Engineer: This site on a bacterial ABM domain-containing protein mixes greasy side chains with charged and polar ones, across helix, loop and strand. An 89-residue minibinder has to cover the former without stranding the latter away from water.

The target sequence: MVTKGLYVAFEAKPGLEGAVADFLKAGLSIVNKERDTTAWFALEMGPAKFGIFDVFEKEDGRDFHLNGDLAKLLFSRADELFSSPPVVQKLDVIASKLP

The starting binder: ERTLEEALRGKSAAEKLNVLMDLMPEISDLSRLSDAELRSMAAVFRKVAAQPAETEDEIALRSGARLMARWLEQELRRRAARRGGRRGR

Predicted complex (target, then binder):
Amino acid sequence: MVTKGLYVAFEAKPGLEGAVADFLKAGLSIVNKERDTTAWFALEMGPAKFGIFDVFEKEDGRDFHLNGDLAKLLFSRADELFSSPPVVQKLDVIASKLP
Amino acid sequence: ERTLEEALRGKSAAEKLNVLMDLMPEISDLSRLSDAELRSMAAVFRKVAAQPAETEDEIALRSGARLMARWLEQELRRRAARRGGRRGR
Repeated sequence: MVTKGLYVAFEAKPGLEGAVADFLKAGLSIVNKERDTTAWFALEMGPAKFGIFDVFEKEDGRDFHLNGDLAKLLFSRADELFSSPPVVQKLDVIASKLP
Repeated sequence: ERTLEEALRGKSAAEKLNVLMDLMPEISDLSRLSDAELRSMAAVFRKVAAQPAETEDEIALRSGARLMARWLEQELRRRAARRGGRRGR
């Protein structure tokens, strides 16, 4: 049962929307190695606006993800790809339905 | 400024990155920060970004700090442009 969530919002620099989308699609292979990341969603949220939403059974899994390879890669490319700092929000999941 | 610099002192690159992540929601609305606060925070982030970066954590921190500084500096420029900034009395 998932109890913790993470929401990351960011905006692509003009002309780099495709590069950001490609980065997020490529991130799936990295996150698939994270056994404690229960579900992970890469989202388009409007013009040049993107997000990641993910959920975890425990805080430990969220901490692992935040210190994991995808997070490091995202920040290492942040100055290249994003017009503003990514906004990271830690969440408590109060209700959920998963397969 | 000095509080941000103190919050980062003595921390590993990974710990500093966590500090940046916790700060990001607070700076999403720059309207609450004074020009002095913007300049001070940007200077701290520029100092962080000037450090050598070899490990993955350090590279991520440097990139994040560069973006933070640029974001804050852009707001200072927008404020100066709105004031007509160079006109004296």

Analyst: All structures and binding outcomes here are computed from modelled interfaces, not measured. The binder meets the target with its second and fourth helices, and each trial is compared with the baseline, the best design up to that point.

Engineer: Take histidine in place of the binder's Arg66, which rests against the target's Asp79. How well is that predicted to bind?

Analyst: Probably less well than before. Histidine keeps the contact and hydrogen-bonds to Asp79, but it is mostly neutral, so losing a positive charge beside that carboxylate may cost more. Arg66 stays.

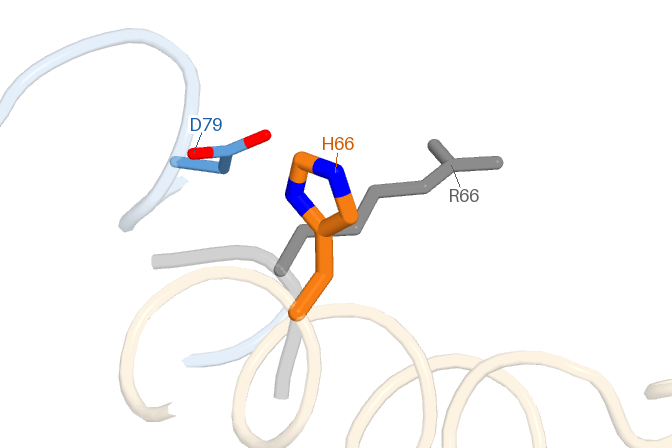
Histidine in place of Arg66 beside Asp79, with the old side chain gray, the new one orange and target residues blue. Dashes in these pictures mark polar contacts in a single prediction; some don't hold up in repeat predictions, and the text doesn't count them.

Engineer: The binder's Asp57 packs against the target's Lys72 and forms a salt bridge with it. With glutamine there, is the prediction better, worse or a tie?

Analyst: Worse, and the complex has no reliable placement. A neutral amide cannot supply the ion pair, which is the likely loss. Asp57 stays.

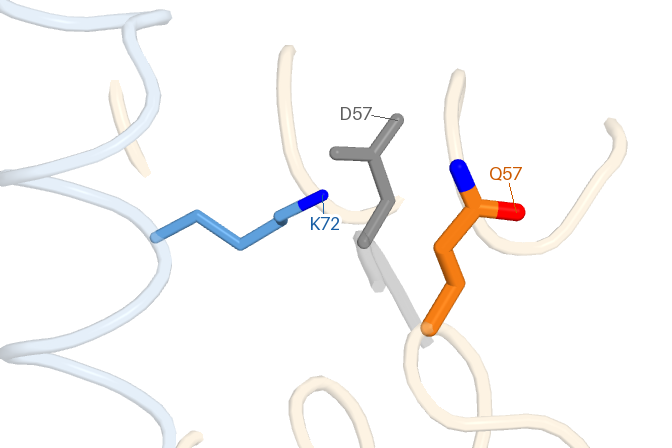
Glutamine in place of Asp57, near the target's Lys72.

Engineer: With tyrosine in place of Trp71, which lies on the target's Ser84 and Pro85, would predicted binding be weaker or stronger?

Analyst: Stronger, most likely, so Tyr71 joins the baseline. It touches the same loop residues, leaving the gain unexplained by contacts. Aromatic rings pack well on proline, and perhaps the smaller one settles more easily.

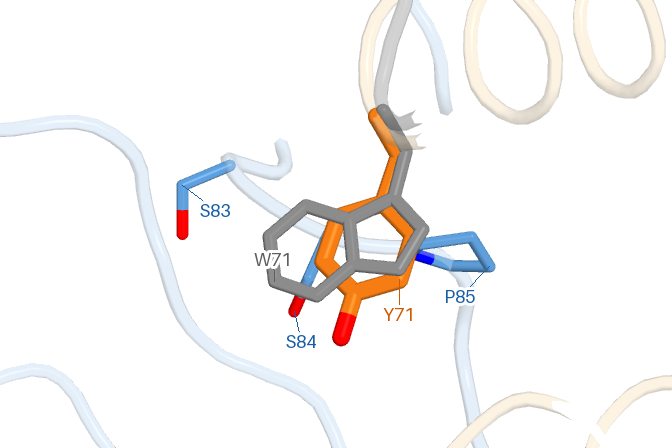
Tyrosine in place of Trp71, with the target's Ser83, Ser84 and Pro85.

Engineer: The binder's Ala60 sits against the target's Lys72 and Phe75. Is the variant with aspartate there predicted to bind more tightly?

Analyst: No, predicted binding is far weaker, with no dependable pose. Despite the nearby lysine, there may be too little room, and burying a carboxylate against phenylalanine would be costly. Ala60 stays.

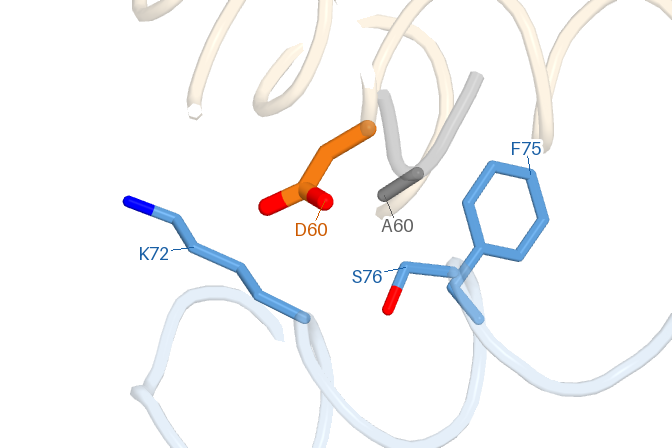
Aspartate in place of Ala60, with the target's Lys72, Phe75 and Ser76.

Engineer: Would glutamine in place of Asn18, which only grazes the target's Asn67, be expected to disrupt binding?

Analyst: No, predicted binding looks undisturbed. The longer amide hydrogen-bonds to the target's Asn67 and Leu66 backbone, while the binder's Met21 loses touch with the target's Val88. Those changes may cancel, and the baseline keeps Asn18.

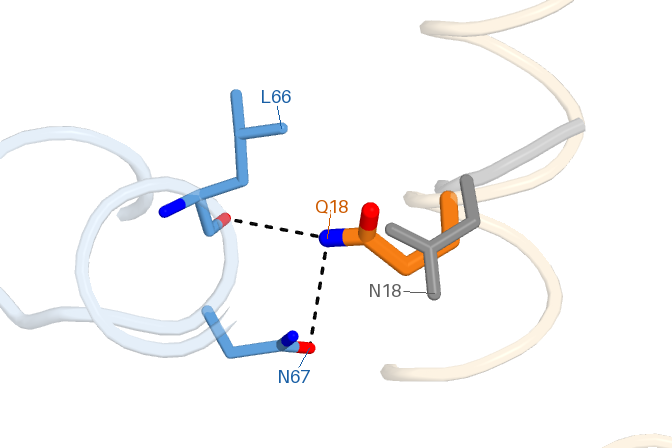
Glutamine in place of Asn18, beside the target's Leu66 and Asn67.

Engineer: The binder's Glu56 lies close to a like charge, the target's Asp69. How does leucine fare there?

Analyst: It is predicted to bind better than before, and Leu56 is carried forward. It packs on the target's Lys72 and Leu73, plausibly trading repulsion for nonpolar contact. Lysine's hydrocarbon stem makes a good packing surface.

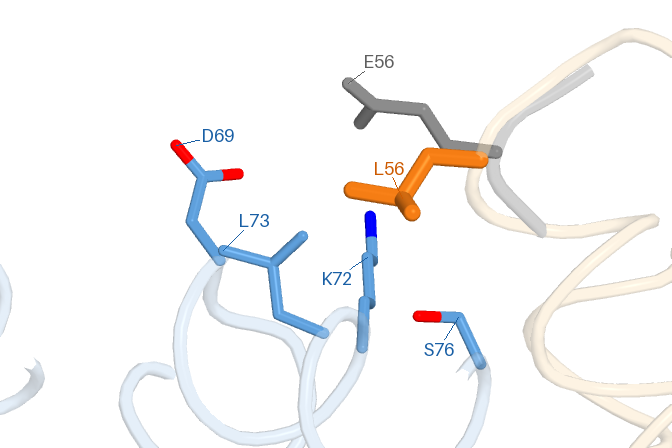
Leucine in place of Glu56, with the target's Asp69, Lys72, Leu73 and Ser76.

Engineer: Now combine glutamine in place of Asn18, glutamine in place of Ser28 and arginine in place of Gln74. In this baseline Asn18 hydrogen-bonds to the target's Asn67, and the others have no consistent partner. Better, worse or tie?

Analyst: Better, by prediction, and all three enter the baseline. Gln18 packs on the target's Leu66 and Asn67 and hydrogen-bonds to the Leu66 backbone. Gln28 reaches the target's Val87, and Arg74 hydrogen-bonds to its Ser83 backbone. Longer side chains may widen the interface, but none earns individual credit, and Gln18 alone tied earlier.

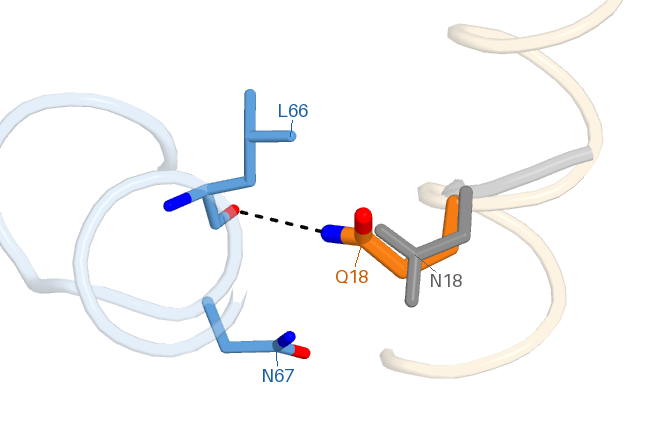
Glutamine in place of Asn18, with the target's Leu66 and Asn67.

Engineer: Consider glutamate in place of Leu17, valine in place of Leu56 and glutamate in place of Asp57. Leu17 touches the target's Phe75, Leu56 its Lys72 and Leu73, and Asp57 pairs with Lys72. Is predicted binding weaker or stronger?

Analyst: Far weaker, most likely, and no convincing complex emerges. Charge against Phe75, shorter reach at 56 and altered salt-bridge geometry could each contribute. None is kept.

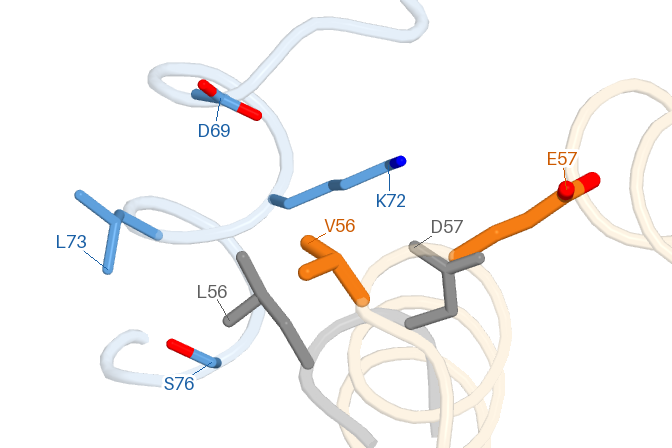
Valine in place of Leu56 and glutamate in place of Asp57, with the target's Asp69, Lys72, Leu73 and Ser76.

Engineer: With alanine in place of Leu56, the residue covering the target's Lys72 and Leu73, is the design expected to bind more tightly?

Analyst: No, binding is expected to be weaker, so Leu56 stays. Alanine hardly reaches Lys72. The binder's Gln18 also loses its packing on the target's Leu66 and Asn67, as does Ala60 on the target's Ser76. Since alanine is uncharged too, leucine seems to offer more than relief from repulsion.

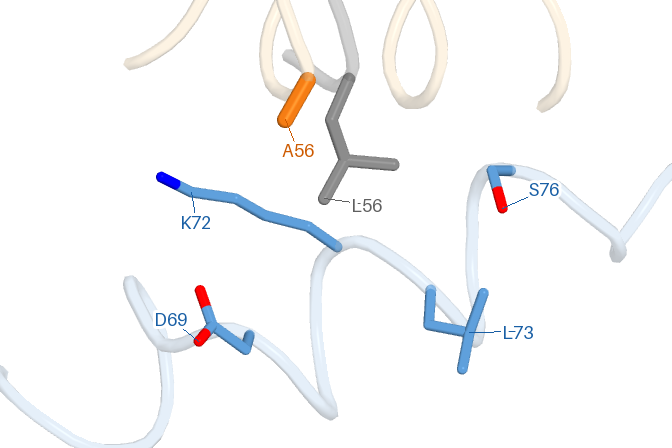
Alanine in place of Leu56, with the target's Asp69, Lys72, Leu73 and Ser76.

Engineer: The binder's Ala60 now touches the target's Lys72, Phe75 and Ser76, and Leu67 its Ala78, Ser84 and Pro85. Would leucine at 60 with valine at 67 disrupt the modelled binding?

Analyst: Yes, predicted binding is badly disrupted, and the binder's position becomes uncertain. Leucine may crowd the target helix, while valine has less reach and suits helices less well. Their effects cannot be separated, and both are dropped.

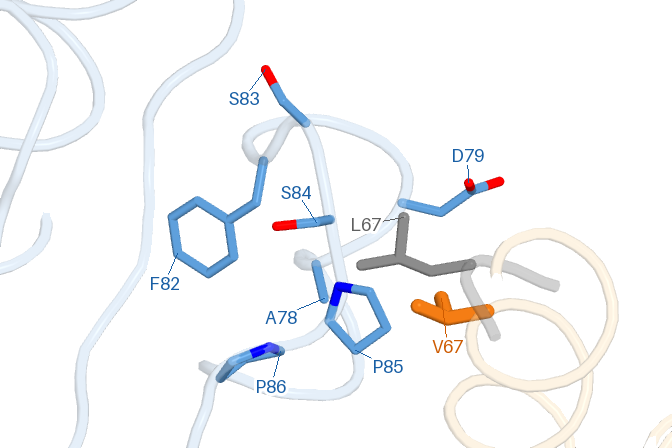
Valine in place of Leu67, with the target's Ala78, Asp79 and the loop from Phe82 to Pro86.

Engineer: What about phenylalanine in place of Leu67 with methionine in place of Tyr71? Both existing residues lie on the target's Ser84 and Pro85, and Leu67 also on Ala78.

Analyst: That is predicted to bind far less well, with no trustworthy pose, so the baseline stands. Both replacements are hydrophobic, which points to shape: the ring at 67 may be too bulky, or the ring at 71 may be missed.

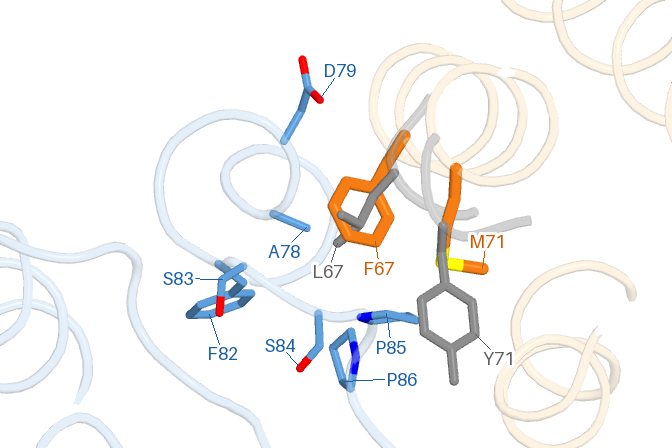
Phenylalanine in place of Leu67 and methionine in place of Tyr71, with the target's Ala78, Asp79 and the loop from Phe82 to Pro86.

Engineer: Take isoleucine in place of Ala60, glutamine in place of Met68 and arginine in place of Tyr71. Ala60 faces the target's Lys72, Phe75 and Ser76, the others both touch Pro85, and Tyr71 also Ser84. Better, worse or tie?

Analyst: Far worse in the prediction, which finds no settled arrangement. Added bulk at 60 or more polar cover for the proline could be responsible. None is carried forward.

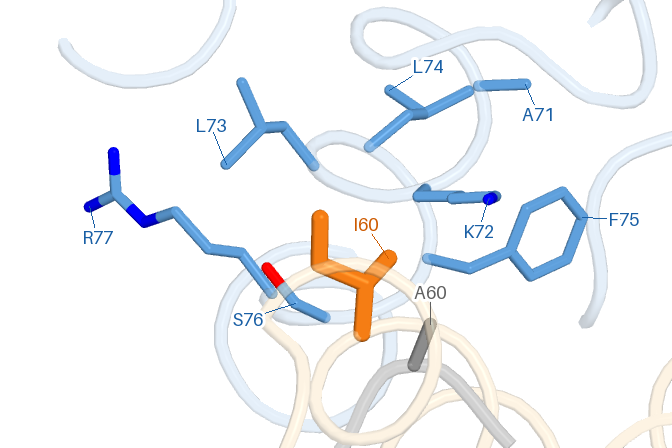
Isoleucine in place of Ala60, laid onto the earlier design's pose, beside the target's Ala71 through Arg77.

Engineer: And arginine in place of both Ala60, against the target's Lys72, Phe75 and Ser76, and Met68, against its Pro85? Is computed binding weaker or stronger?

Analyst: Much weaker, most likely, without a credible pose, so neither is kept. Arg60 would bring bulk and positive charge near Lys72, and Arg68 would put charge by a nonpolar ring. Either might be enough.

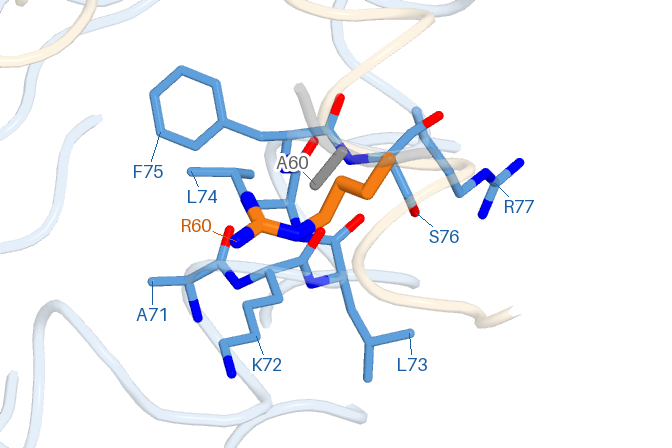
Arginine in place of Ala60, laid onto the earlier design's pose, beside the target's Ala71 through Arg77.

Engineer: With methionine in place of Leu17, which packs on the target's Phe75, is the design predicted to bind more tightly?

Analyst: No, modelled binding is weaker, and Leu17 stays. Methionine still touches Phe75, but the binder's Gln18 loses its hydrogen bond to the target's Leu66 and its packing on Leu66 and Asn67. Branched leucine may seat this helix better.

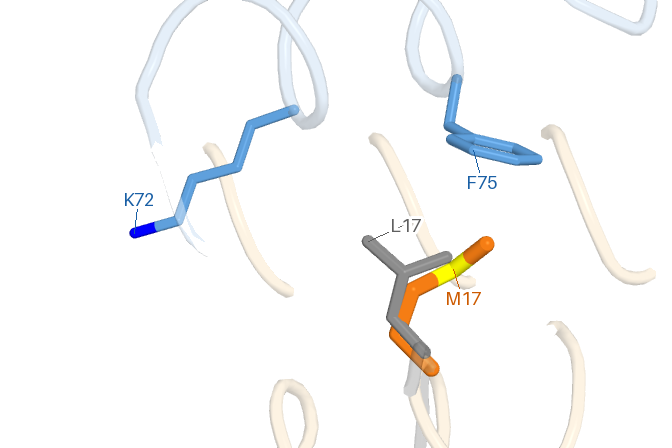
Methionine in place of Leu17, with the target's Lys72 and Phe75.

Engineer: Would methionine alone in place of Ala60, against the target's Lys72, Phe75 and Ser76, be expected to disrupt binding?

Analyst: Yes, severely, according to the prediction, and the docking is uncertain. Even a flexible nonpolar chain fares badly, so size is the likeliest problem shared by all the replacements here. Ala60 stays.

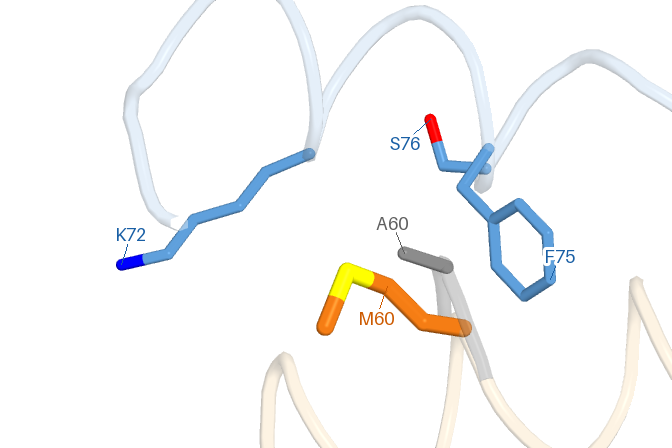
Methionine in place of Ala60, with the target's Lys72, Phe75 and Ser76.

Engineer: The binder's Met21 touches the target's Phe75, and Ile59 its Ser76. With isoleucine at 21 and glutamate at 59, how well is it predicted to bind?

Analyst: Probably better than before, and both join the baseline. Each keeps its partner, and the binder's Met24 gains contact with the target's Val88. Isoleucine may let its neighbours pack more closely, and glutamate may suit a polar edge, but neither substitution is isolated.

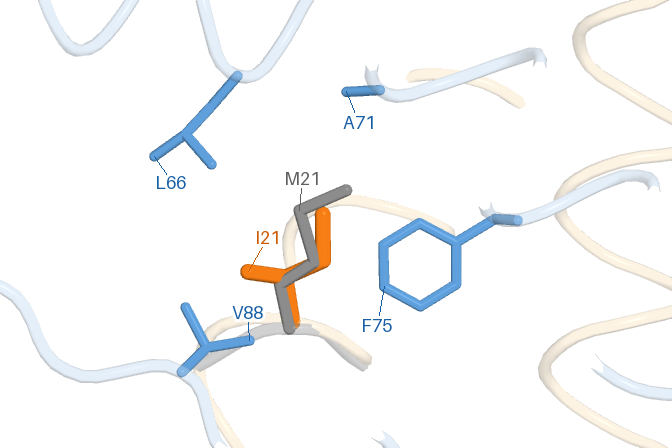
Isoleucine in place of Met21, with the target's Leu66, Ala71, Phe75 and Val88.

Engineer: Proline in place of Arg87, a binder loop residue with no lasting target contact: better, worse or tie?

Analyst: A predicted tie. Proline has no steady partner either, so this tail position probably matters little. Arg87 stays.

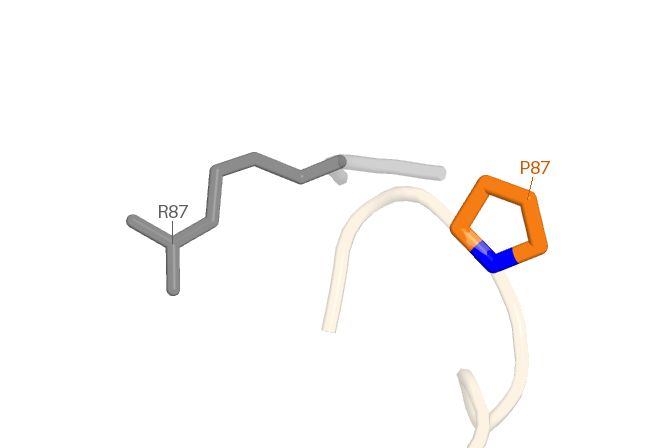
Proline in place of Arg87, with the old binder laid onto the new pose and no target residue close enough to draw.

Engineer: Which design comes out best overall?

Analyst: The one carrying Gln18, Ile21, Gln28, Leu56, Glu59, Tyr71 and Arg74. It is predicted to bind far better than the starting design, with a confidently modelled interface.

Its sequence: ERTLEEALRGKSAAEKLQVLIDLMPEIQDLSRLSDAELRSMAAVFRKVAAQPAETLDEEALRSGARLMARYLERELRRRAARRGGRRGR

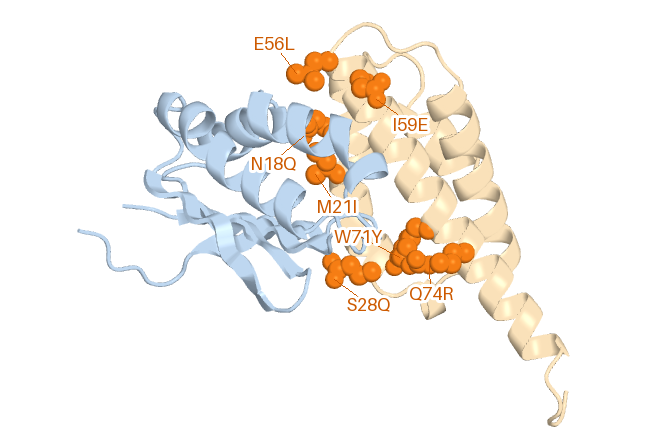
The whole final complex, with the target pale blue, the binder pale orange and side chains that differ from the start as orange spheres.

Engineer: So what does this target want from a binder?

Analyst: The predictions favor closely fitted nonpolar packing with complementary charges around it. The target's Phe75 is covered by the binder's Leu17, Ile21, Met24 and a small Ala60. Its Lys72 takes both leucine packing from position 56 and a salt bridge from Asp57. Its Pro85 is covered by Ile27, Leu67, Met68 and Tyr71, with tyrosine preferred to tryptophan.

Among the polar contacts, the binder's Arg66 and Arg70 flank the target's Asp79, and Ser63 hydrogen-bonds to the target helix backbone. Gln18 bonds to the target's Leu66 backbone, and Asp22 pairs with its Lys90. Ser63, Arg70 and Asp22 are never varied, so their importance is inferred from structure alone.

The predictions argue against anything larger than alanine at 60, glutamate or alanine at 56, methionine at 17, and removing the charge at 57 or 66. Reshaping the cover over Pro85 or adding charge there also looks risky, though that evidence comes only from combined substitutions.